User: The target is a bacterial winged helix-turn-helix domain-containing protein, possibly just one domain of it: MAVPTYDLFIEPVLRYLAAHPEGVSAKDAHEAAADVLCVSDEDRQELLPSGAQLIYKNRAGWAHDRLKRAGLSSSPRRGTWKILRRDLIL

The starting binder is a nanobody: EVQLVESGGGLVQPGRSLTLSCAASGFTFSSAGMGWYRQAPGKQRELVAAILETFTIYSDSVKGRFTISRDNAKNSIYLQMNSLRPEDTALYYCAAFPFSSPENYWGQGTQVTVSS

Backbone model:
């Protein structure tokens, strides 16, 4: 099965950040979301056509970008993702 | 040109209901995140509800009373507001986060006033 589109990564990423309100590494968020979406080990090795990044990491990153634009999370420093709103009900 | 036009605000008594509408144009509606935000006098703008595809998010203060929905055929989102309280009084803004652009867009807002 192919890596899901980035929109399917939004909820798993958000839920992971909400469970770790102090902040998480982007790497841990990528893995947690991929685990929830049942992304196989084989699919986690697939690269973008450019070869610059793994597809599942790229899609989780876009999902987090949308969460940041909506005001739900932040990147307080490079490689760290953190929820901004603890009063959200999923 | 991106446009977001809110409507449906008004003056209502506590416990009543209102439906807000936001008509969108100028971007691919089905591939954008959308949301409702509000700003009360003297307060910062806050998220009320957002819809990203079919995934919905609500602030704790409105969960169970407000419902966001999306109609891609009409390029619109809605906010059904039930059991309104005086603390819901605010200027309500529609916002769009198109996936094809780094820019976010905001409407001019529609006023909701809840008082006796």
């Amino acid at each position: 099965m192919a890596v899901p589109t980035y929109d399917l990564f939004i909820e798993p990423v958000l839920r992971y950040l909400a469970a770790h309100p102090e902040g998480v590494s982007a790497k841990d968020a990528h893995e947690a979301a991929a685990d929830v979406l049942c992304v196989s080990d084989e699919d986690r090795q697939e690269l973008l056509p450019s070869g610059a990044q793994l597809i599942y990491k790229n899609r989780a990153g876009w999902a987090h970008d949308r969460l940041k634009r909506a005001g739900l999370s932040s990147s307080p420093r490079r490689g760290t993702w953190k929820i901004l709103r603890r009063d959200l009900i999923l | 040109e991106v446009q977001l036009v809110e409507s449906g605000g008004g003056l209502v008594q506590p416990g009543r209901s209102l439906t807000l509408s936001c008509a969108a144009s100028g971007f691919t509606f089905s591939s954008a995140g959308m949301g409702w935000y509000r700003q009360a006098p003297g307060k910062q703008r806050e998220l009320v509800a957002a819809i990203l595809e079919t995934f919905t998010i609500y602030s704790d203060s409105v969960k169970g009373r407000f419902t966001i929905s999306r109609d891609n055929a009409k390029n619109s989102i809605y906010l059904q507001m039930n059991s309104l309280r005086p603390e819901d009084t605010a200027l309500y803004y529609c916002a769009a986060f198109p996936f094809s652009s780094p820019e976010n867009y905001w409407g001019q807002g529609t006023q909701v006033t809840v008082s006796s």

Where do they meet?

Model: The site combines target helix residues, including I10, E11, L14, R66, R69 and A70, with loop residues such as L72 and D87 to L90. The nanobody's CDR2 covers the hydrophobic patch around L14 and L90 and pairs with the backbone of I89, while CDR3 gathers around R66 and R69. Numbering is sequential along each chain, with no antibody scheme applied. All structures and binding changes here are computed predictions, not laboratory measurements.

User: Taking the starting design as the parent, what does P98F in CDR3 do?

Model: This mutant is predicted to bind worse. P98 makes a backbone hydrogen bond to target R69, whereas the phenylalanine version cannot be placed reliably. A bulky aromatic ring may be hard to accommodate in this part of the loop.

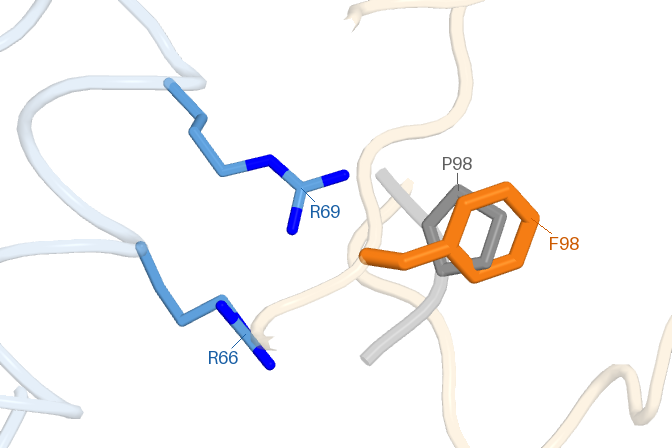
P98F is overlaid on the parent's pose near target R66 and R69, with the old side chain gray, the new one orange and target residues blue. The close-ups each come from a single predicted structure, whose polar contacts are dashed; some don't hold up in repeat predictions, and the text doesn't count them.

User: What about Y58L in CDR2?

Model: Predicted binding is about the same. Leucine keeps the tyrosine's hydrogen bond with target I89, which joins backbone to backbone and so need not depend on the ring.

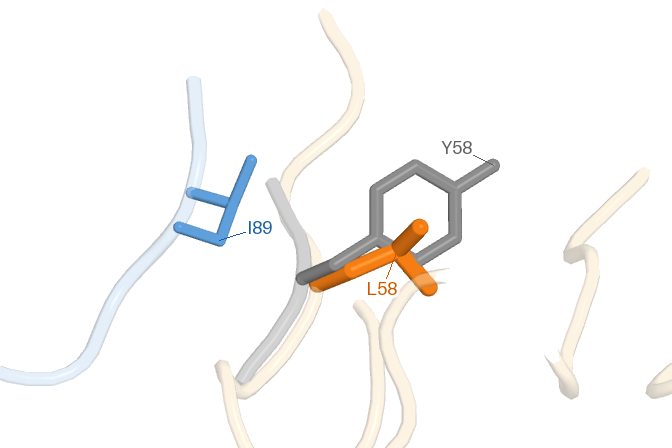
Y58L is shown beside target I89.

User: How does N104E in CDR3 fare?

Model: The modelled interface deteriorates. N104 hydrogen-bonds to both the side chain and backbone of target R69, and the mutant has no dependable pose. Glutamate might seem a natural partner for arginine, but it is longer and lacks asparagine's hydrogen-bond donor, which may matter more than charge.

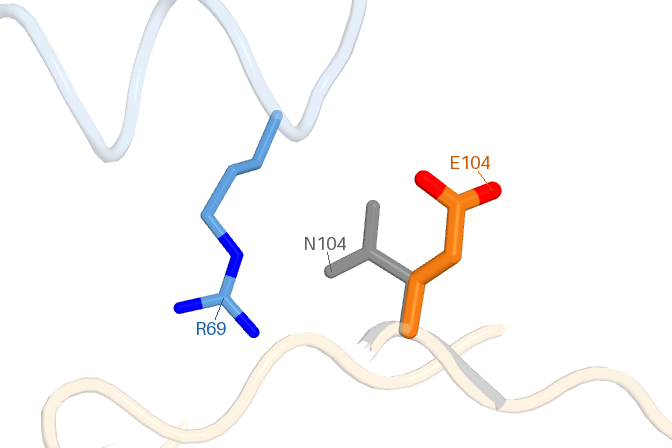
N104E is overlaid on the parent's pose beside target R69.

User: And F97I, also in CDR3?

Model: It comes out level in the prediction. F97 rests against target R69 and A70, while isoleucine only grazes R66 and A70. A smaller hydrophobic side chain seems sufficient despite the lighter contact.

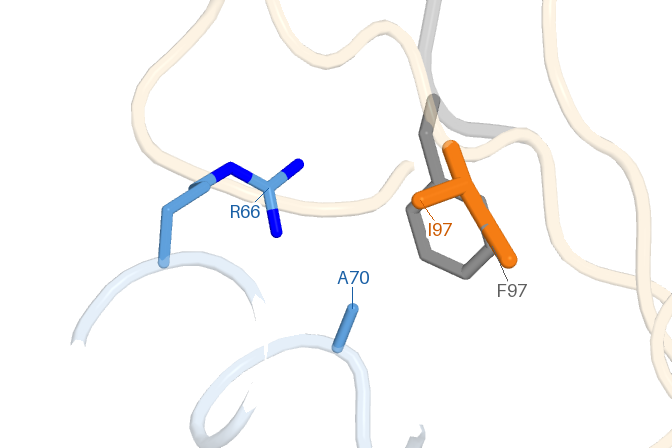
F97I is shown with target R66 and A70, the parent overlaid on the new pose.

User: What happens with P98Q?

Model: Expected binding hardly changes. The backbone bond to target R69 gives way to a faint contact with R66, and the nanobody shifts. Binder L52 moves from target I10 to E11, and binder T54 gains hydrogen bonds to E11 and R15, while E53 and F55 lose their packing against target D7 and I10, respectively. These changes may cancel out, so proline is not the only workable residue here.

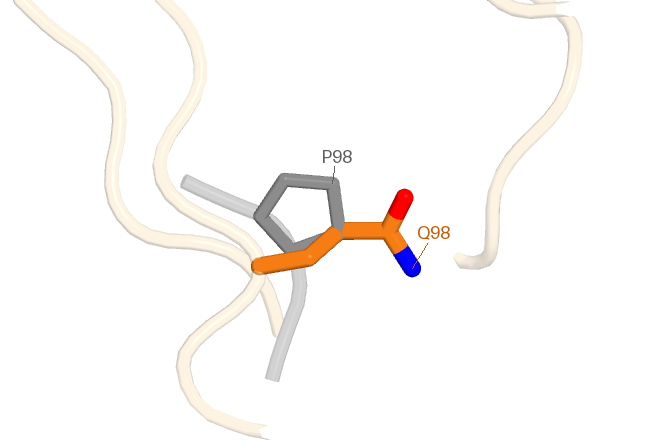
P98Q is shown with the parent overlaid on the new pose.

User: What does N104Y do?

Model: It is expected to hurt. The parent's hydrogen bonds to target R69 come from a compact amide, whose geometry a large phenol ring probably cannot reproduce. The mutant's placement is too uncertain to say what tyrosine touches.

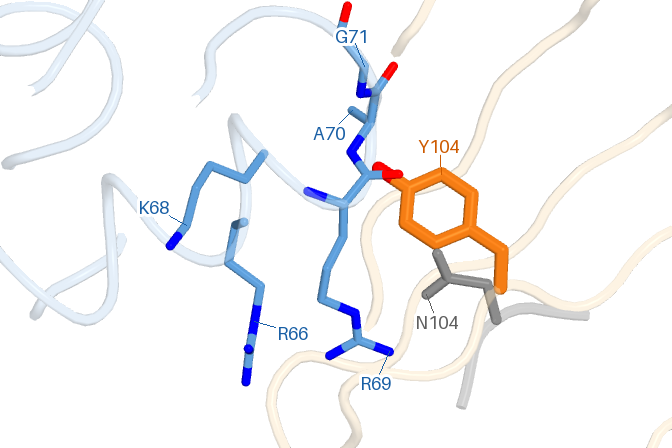
N104Y is overlaid on the parent's pose among target R66, K68, R69, A70 and G71.

User: How about Y58V?

Model: The prediction is essentially unchanged. Valine only brushes target L88 and I89, without the tyrosine's backbone bond to I89. The contacts do not explain why that loss costs so little.

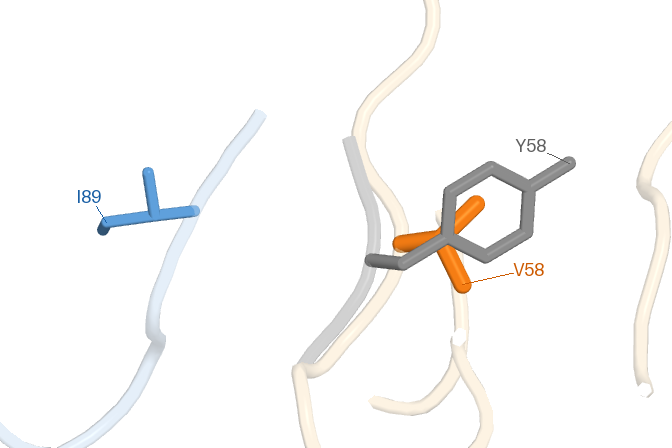
Y58V is shown next to target I89.

User: What is the effect of F97D?

Model: This mutant comes out behind in the prediction. The ring that lay against target R69 and A70 becomes a short carboxylate, and no trustworthy pose emerges. Burying a charge against alanine is probably costly, even with arginines nearby.

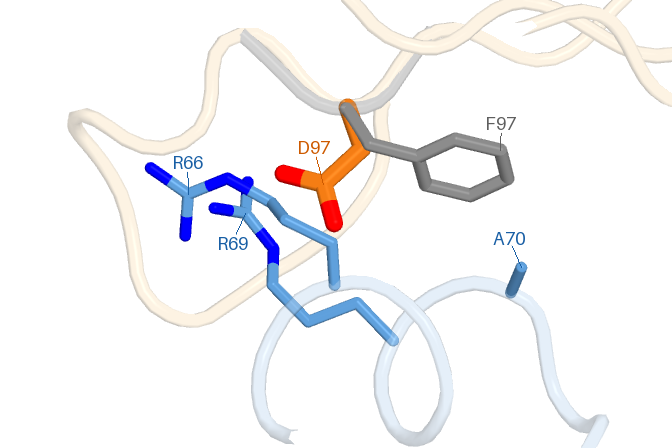
F97D is overlaid on the parent's pose near target R66, R69 and A70.

User: And F97Q?

Model: It is also predicted to bind worse. With glutamine replacing the ring against target R69 and A70, the binding arrangement becomes uncertain. Since isoleucine is tolerated and both polar replacements fall behind, the position appears to need hydrophobic character more than aromaticity.

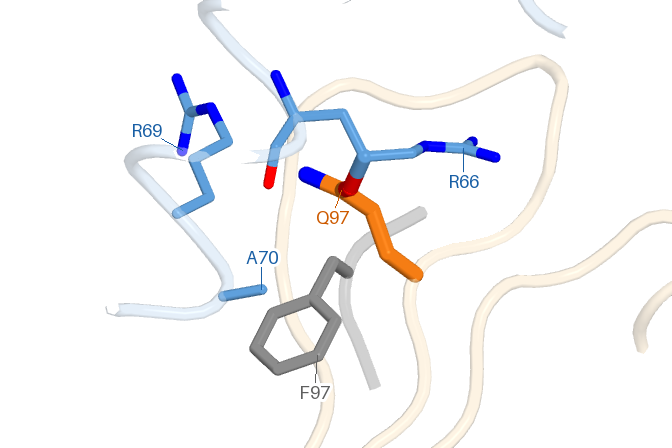
F97Q is shown with target R66, R69 and A70.

User: What does I57K in CDR2 do?

Model: The modelled interface deteriorates. I57 nestles among target L14, L72, L88 and L90, while the lysine mutant finds no convincing position. A cluster of leucines offers little to compensate a buried positive charge, which is the likely problem.

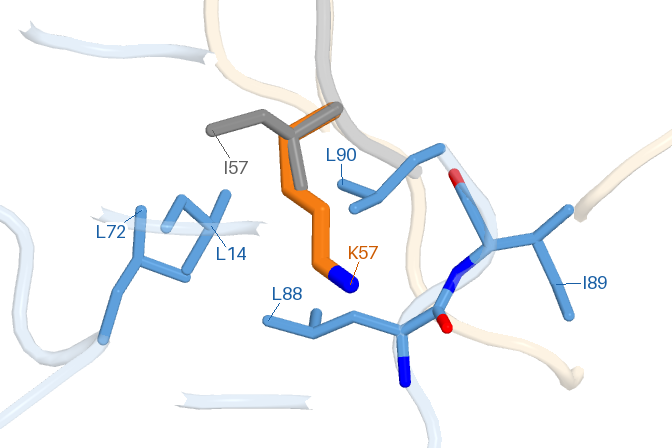
I57K is overlaid on the parent's pose among target L14, L72, L88, I89 and L90.

User: How does the nearby F55H compare?

Model: Histidine is expected to hurt. F55 lies across target I10, E11, L14 and L90, and the mutant's contacts cannot be assigned with confidence. Histidine keeps a ring but is more polar, which probably suits this largely hydrophobic surface poorly.

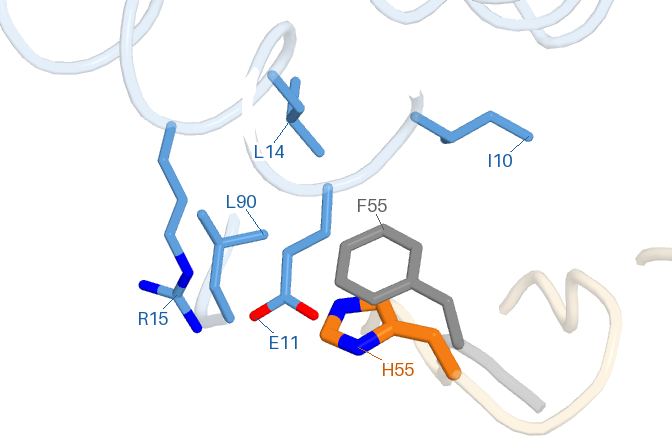
F55H is overlaid on the parent's pose near target I10, E11, L14, R15 and L90.

User: What about Y58R?

Model: This mutant is predicted to bind better and replaces the starting design as the parent. Arginine keeps the backbone pairing with target I89. Elsewhere, binder L47 gains a backbone hydrogen bond to target R85 and binder T54 meets D7, while I57 loses contact with target L72. The benefit may come from these adjustments, since arginine itself shows no new contact.

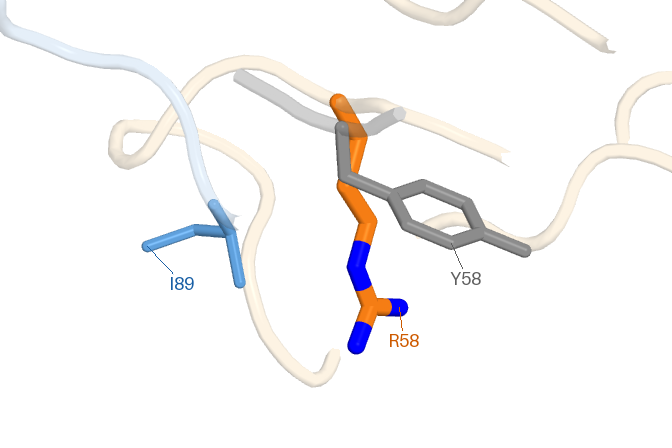
Y58R is shown beside target I89.

User: On that parent, what does S31M in CDR1 do?

Model: The modelled interface improves, and S31M is carried forward with Y58R. Serine only skims target R66, whereas methionine settles against Y6, although binder T54 loses its contact with target D7. The longer, nonpolar side chain plausibly reaches surface that serine cannot.

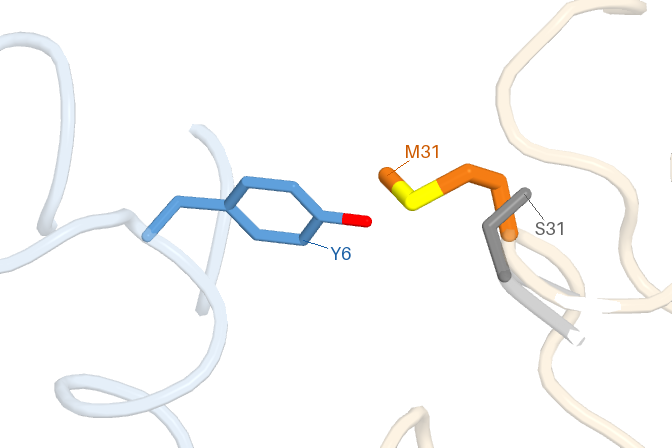
S31M is shown with target Y6.

User: What happens with R58D?

Model: Predicted binding stays about level, so the parent keeps R58. The nanobody adopts a different pose, in which aspartate lightly touches target R85 and the backbone pairing with I89 is gone. This argues against a simple need for positive charge, though the changed pose complicates the comparison.

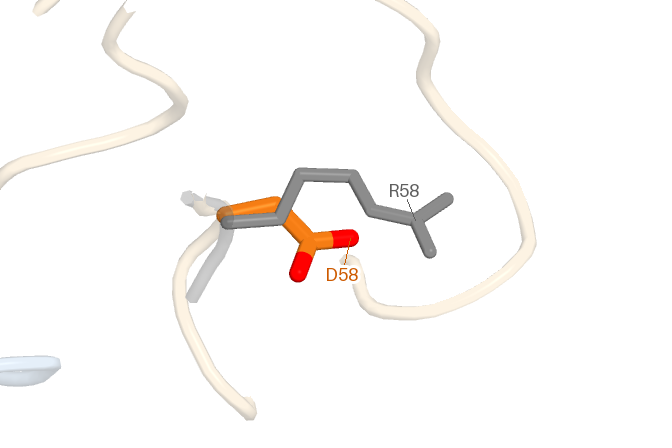
R58D is shown with the parent overlaid on the new pose.

User: And S101D in CDR3?

Model: It makes no appreciable difference to the prediction. Serine and aspartate both make a backbone hydrogen bond to target R69, so the added negative charge apparently contributes little.

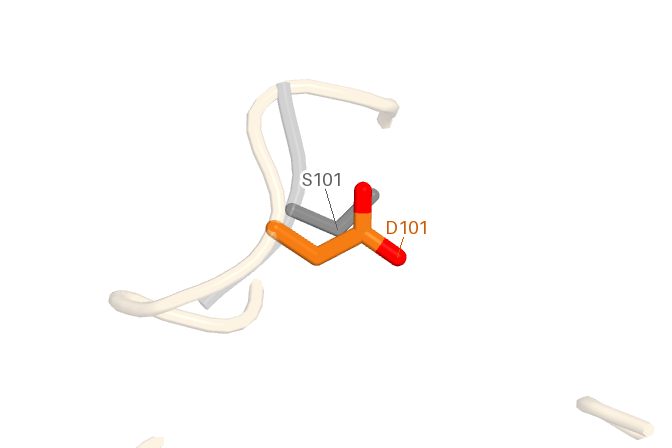
S101D is shown in close-up.

User: How does G33T in CDR1 fare?

Model: It comes out behind in the prediction. Glycine makes marginal contact with target R66, and threonine with R66 and A70. Binder L52 trades target A70 for L72, and binder T54 gains packing and a hydrogen bond with D7, but N104 loses its bond to the backbone of target R69. The extra bulk may nudge the neighbouring loops into a less favorable fit.

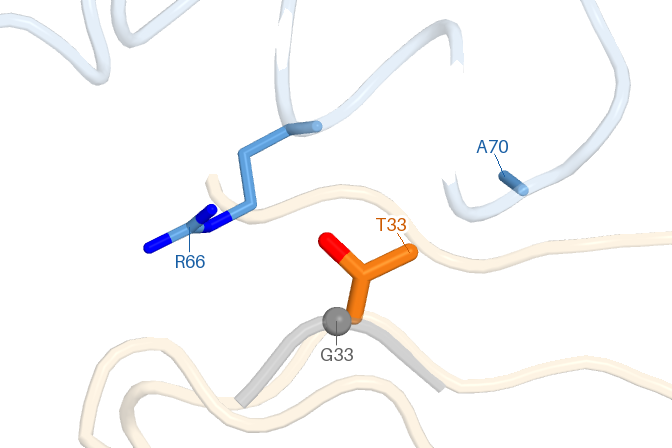
G33T is shown near target R66 and A70.

User: What does F55L do?

Model: This mutant is predicted to bind far better and becomes the parent. Leucine retains the contacts with target E11, L14 and L90, exchanges I10 for R15, and adds a backbone hydrogen bond to E11. Binder S59 also gains a hydrogen bond to target D87. Leucine may let CDR2 seat more closely than phenylalanine does, while preserving the hydrophobicity that histidine gives up.

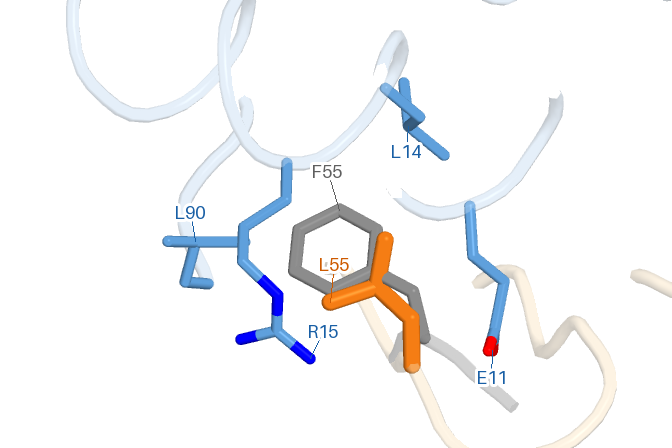
F55L is shown with target E11, L14, R15 and L90, the previous parent overlaid on the new pose.

User: What about N104L?

Model: The modelled interface deteriorates sharply. In this parent, N104 hydrogen-bonds to target R66 and the backbone of R69, and with leucine there is no reliable pose. Leucine is similar in size, but its side chain cannot form those bonds. Together with the glutamate and tyrosine mutants, this suggests that both the amide's chemistry and its short reach matter.

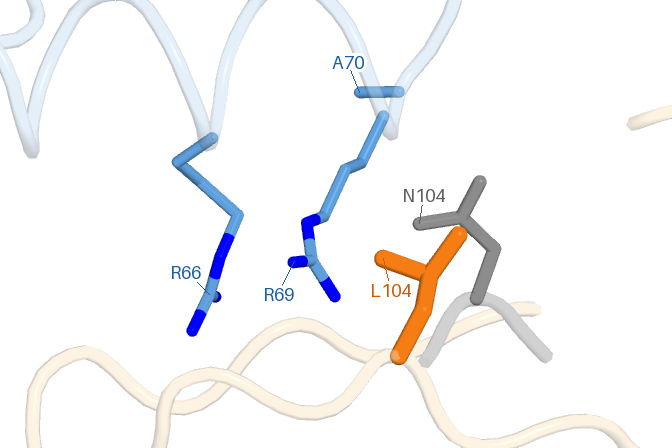
N104L is shown with target R66, R69 and A70.

User: And R58L?

Model: It is expected to hurt greatly. R58 here pairs with the backbone of target I89 and also hydrogen-bonds to the backbone of L90. Leucine holds no lasting contact, and the bonds from binder L47 to target R85 and from binder S59 to target D87 disappear. Leucine is harmless at this position in the starting design, so arginine's value seems to depend on how the rest of the nanobody sits.

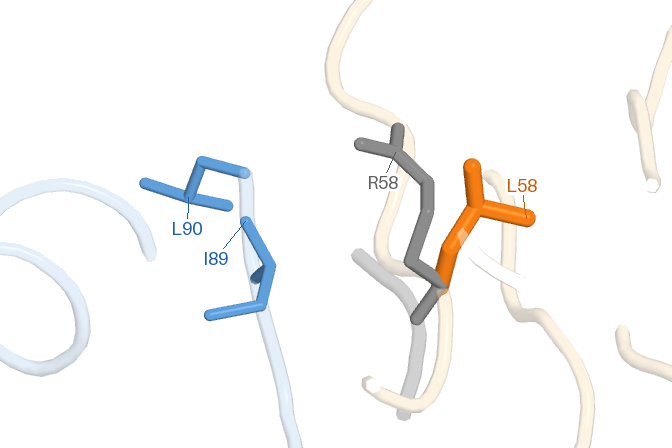
R58L is shown beside target I89 and L90.

User: Which design is best overall?

Model: The one combining S31M, F55L and Y58R is predicted to bind far better than the start, with a confidently modelled interface. Its sequence is: EVQLVESGGGLVQPGRSLTLSCAASGFTFSMAGMGWYRQAPGKQRELVAAILETLTIRSDSVKGRFTISRDNAKNSIYLQMNSLRPEDTALYYCAAFPFSSPENYWGQGTQVTVSS

Some contacts have moved along the way. Binder M31 now lies against target D7, and the backbone hydrogen bonds involving binder P98, S101 and E103 go to target R66 instead of R69.

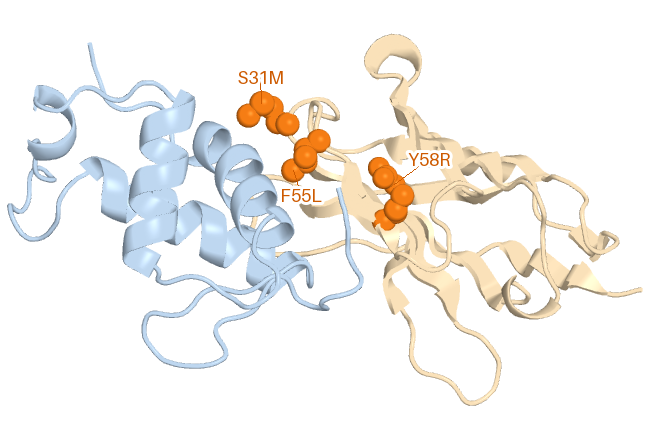
The whole complex shows the target in pale blue and the binder in pale orange, with the S31M, F55L and Y58R side chains as orange spheres.

User: What does this target want from a binder?

Model: The predictions favor aliphatic side chains in CDR2, with L55 and I57 covering target L14 and L90. Beside them, binder R58 and D60 pair with the backbone of target I89 and D87. Arginine is the preferred choice at binder position 58, though its advantage depends on context. In CDR1, methionine is favored over serine at 31, near target Y6 and D7, and glycine over threonine at 33.

In CDR3, they favor a hydrophobic residue at 97, next to target A70, and asparagine at 104 for hydrogen bonding to target R66 and R69. Binder positions 98 and 101 allow some variation, tolerating glutamine and aspartate respectively in earlier parents.

The substitutions to avoid in the binder are polar or charged residues at 55, 57 and 97, phenylalanine at 98, added bulk at 33, leucine at 58 once the other favored mutations are present, and loss of the amide at 104.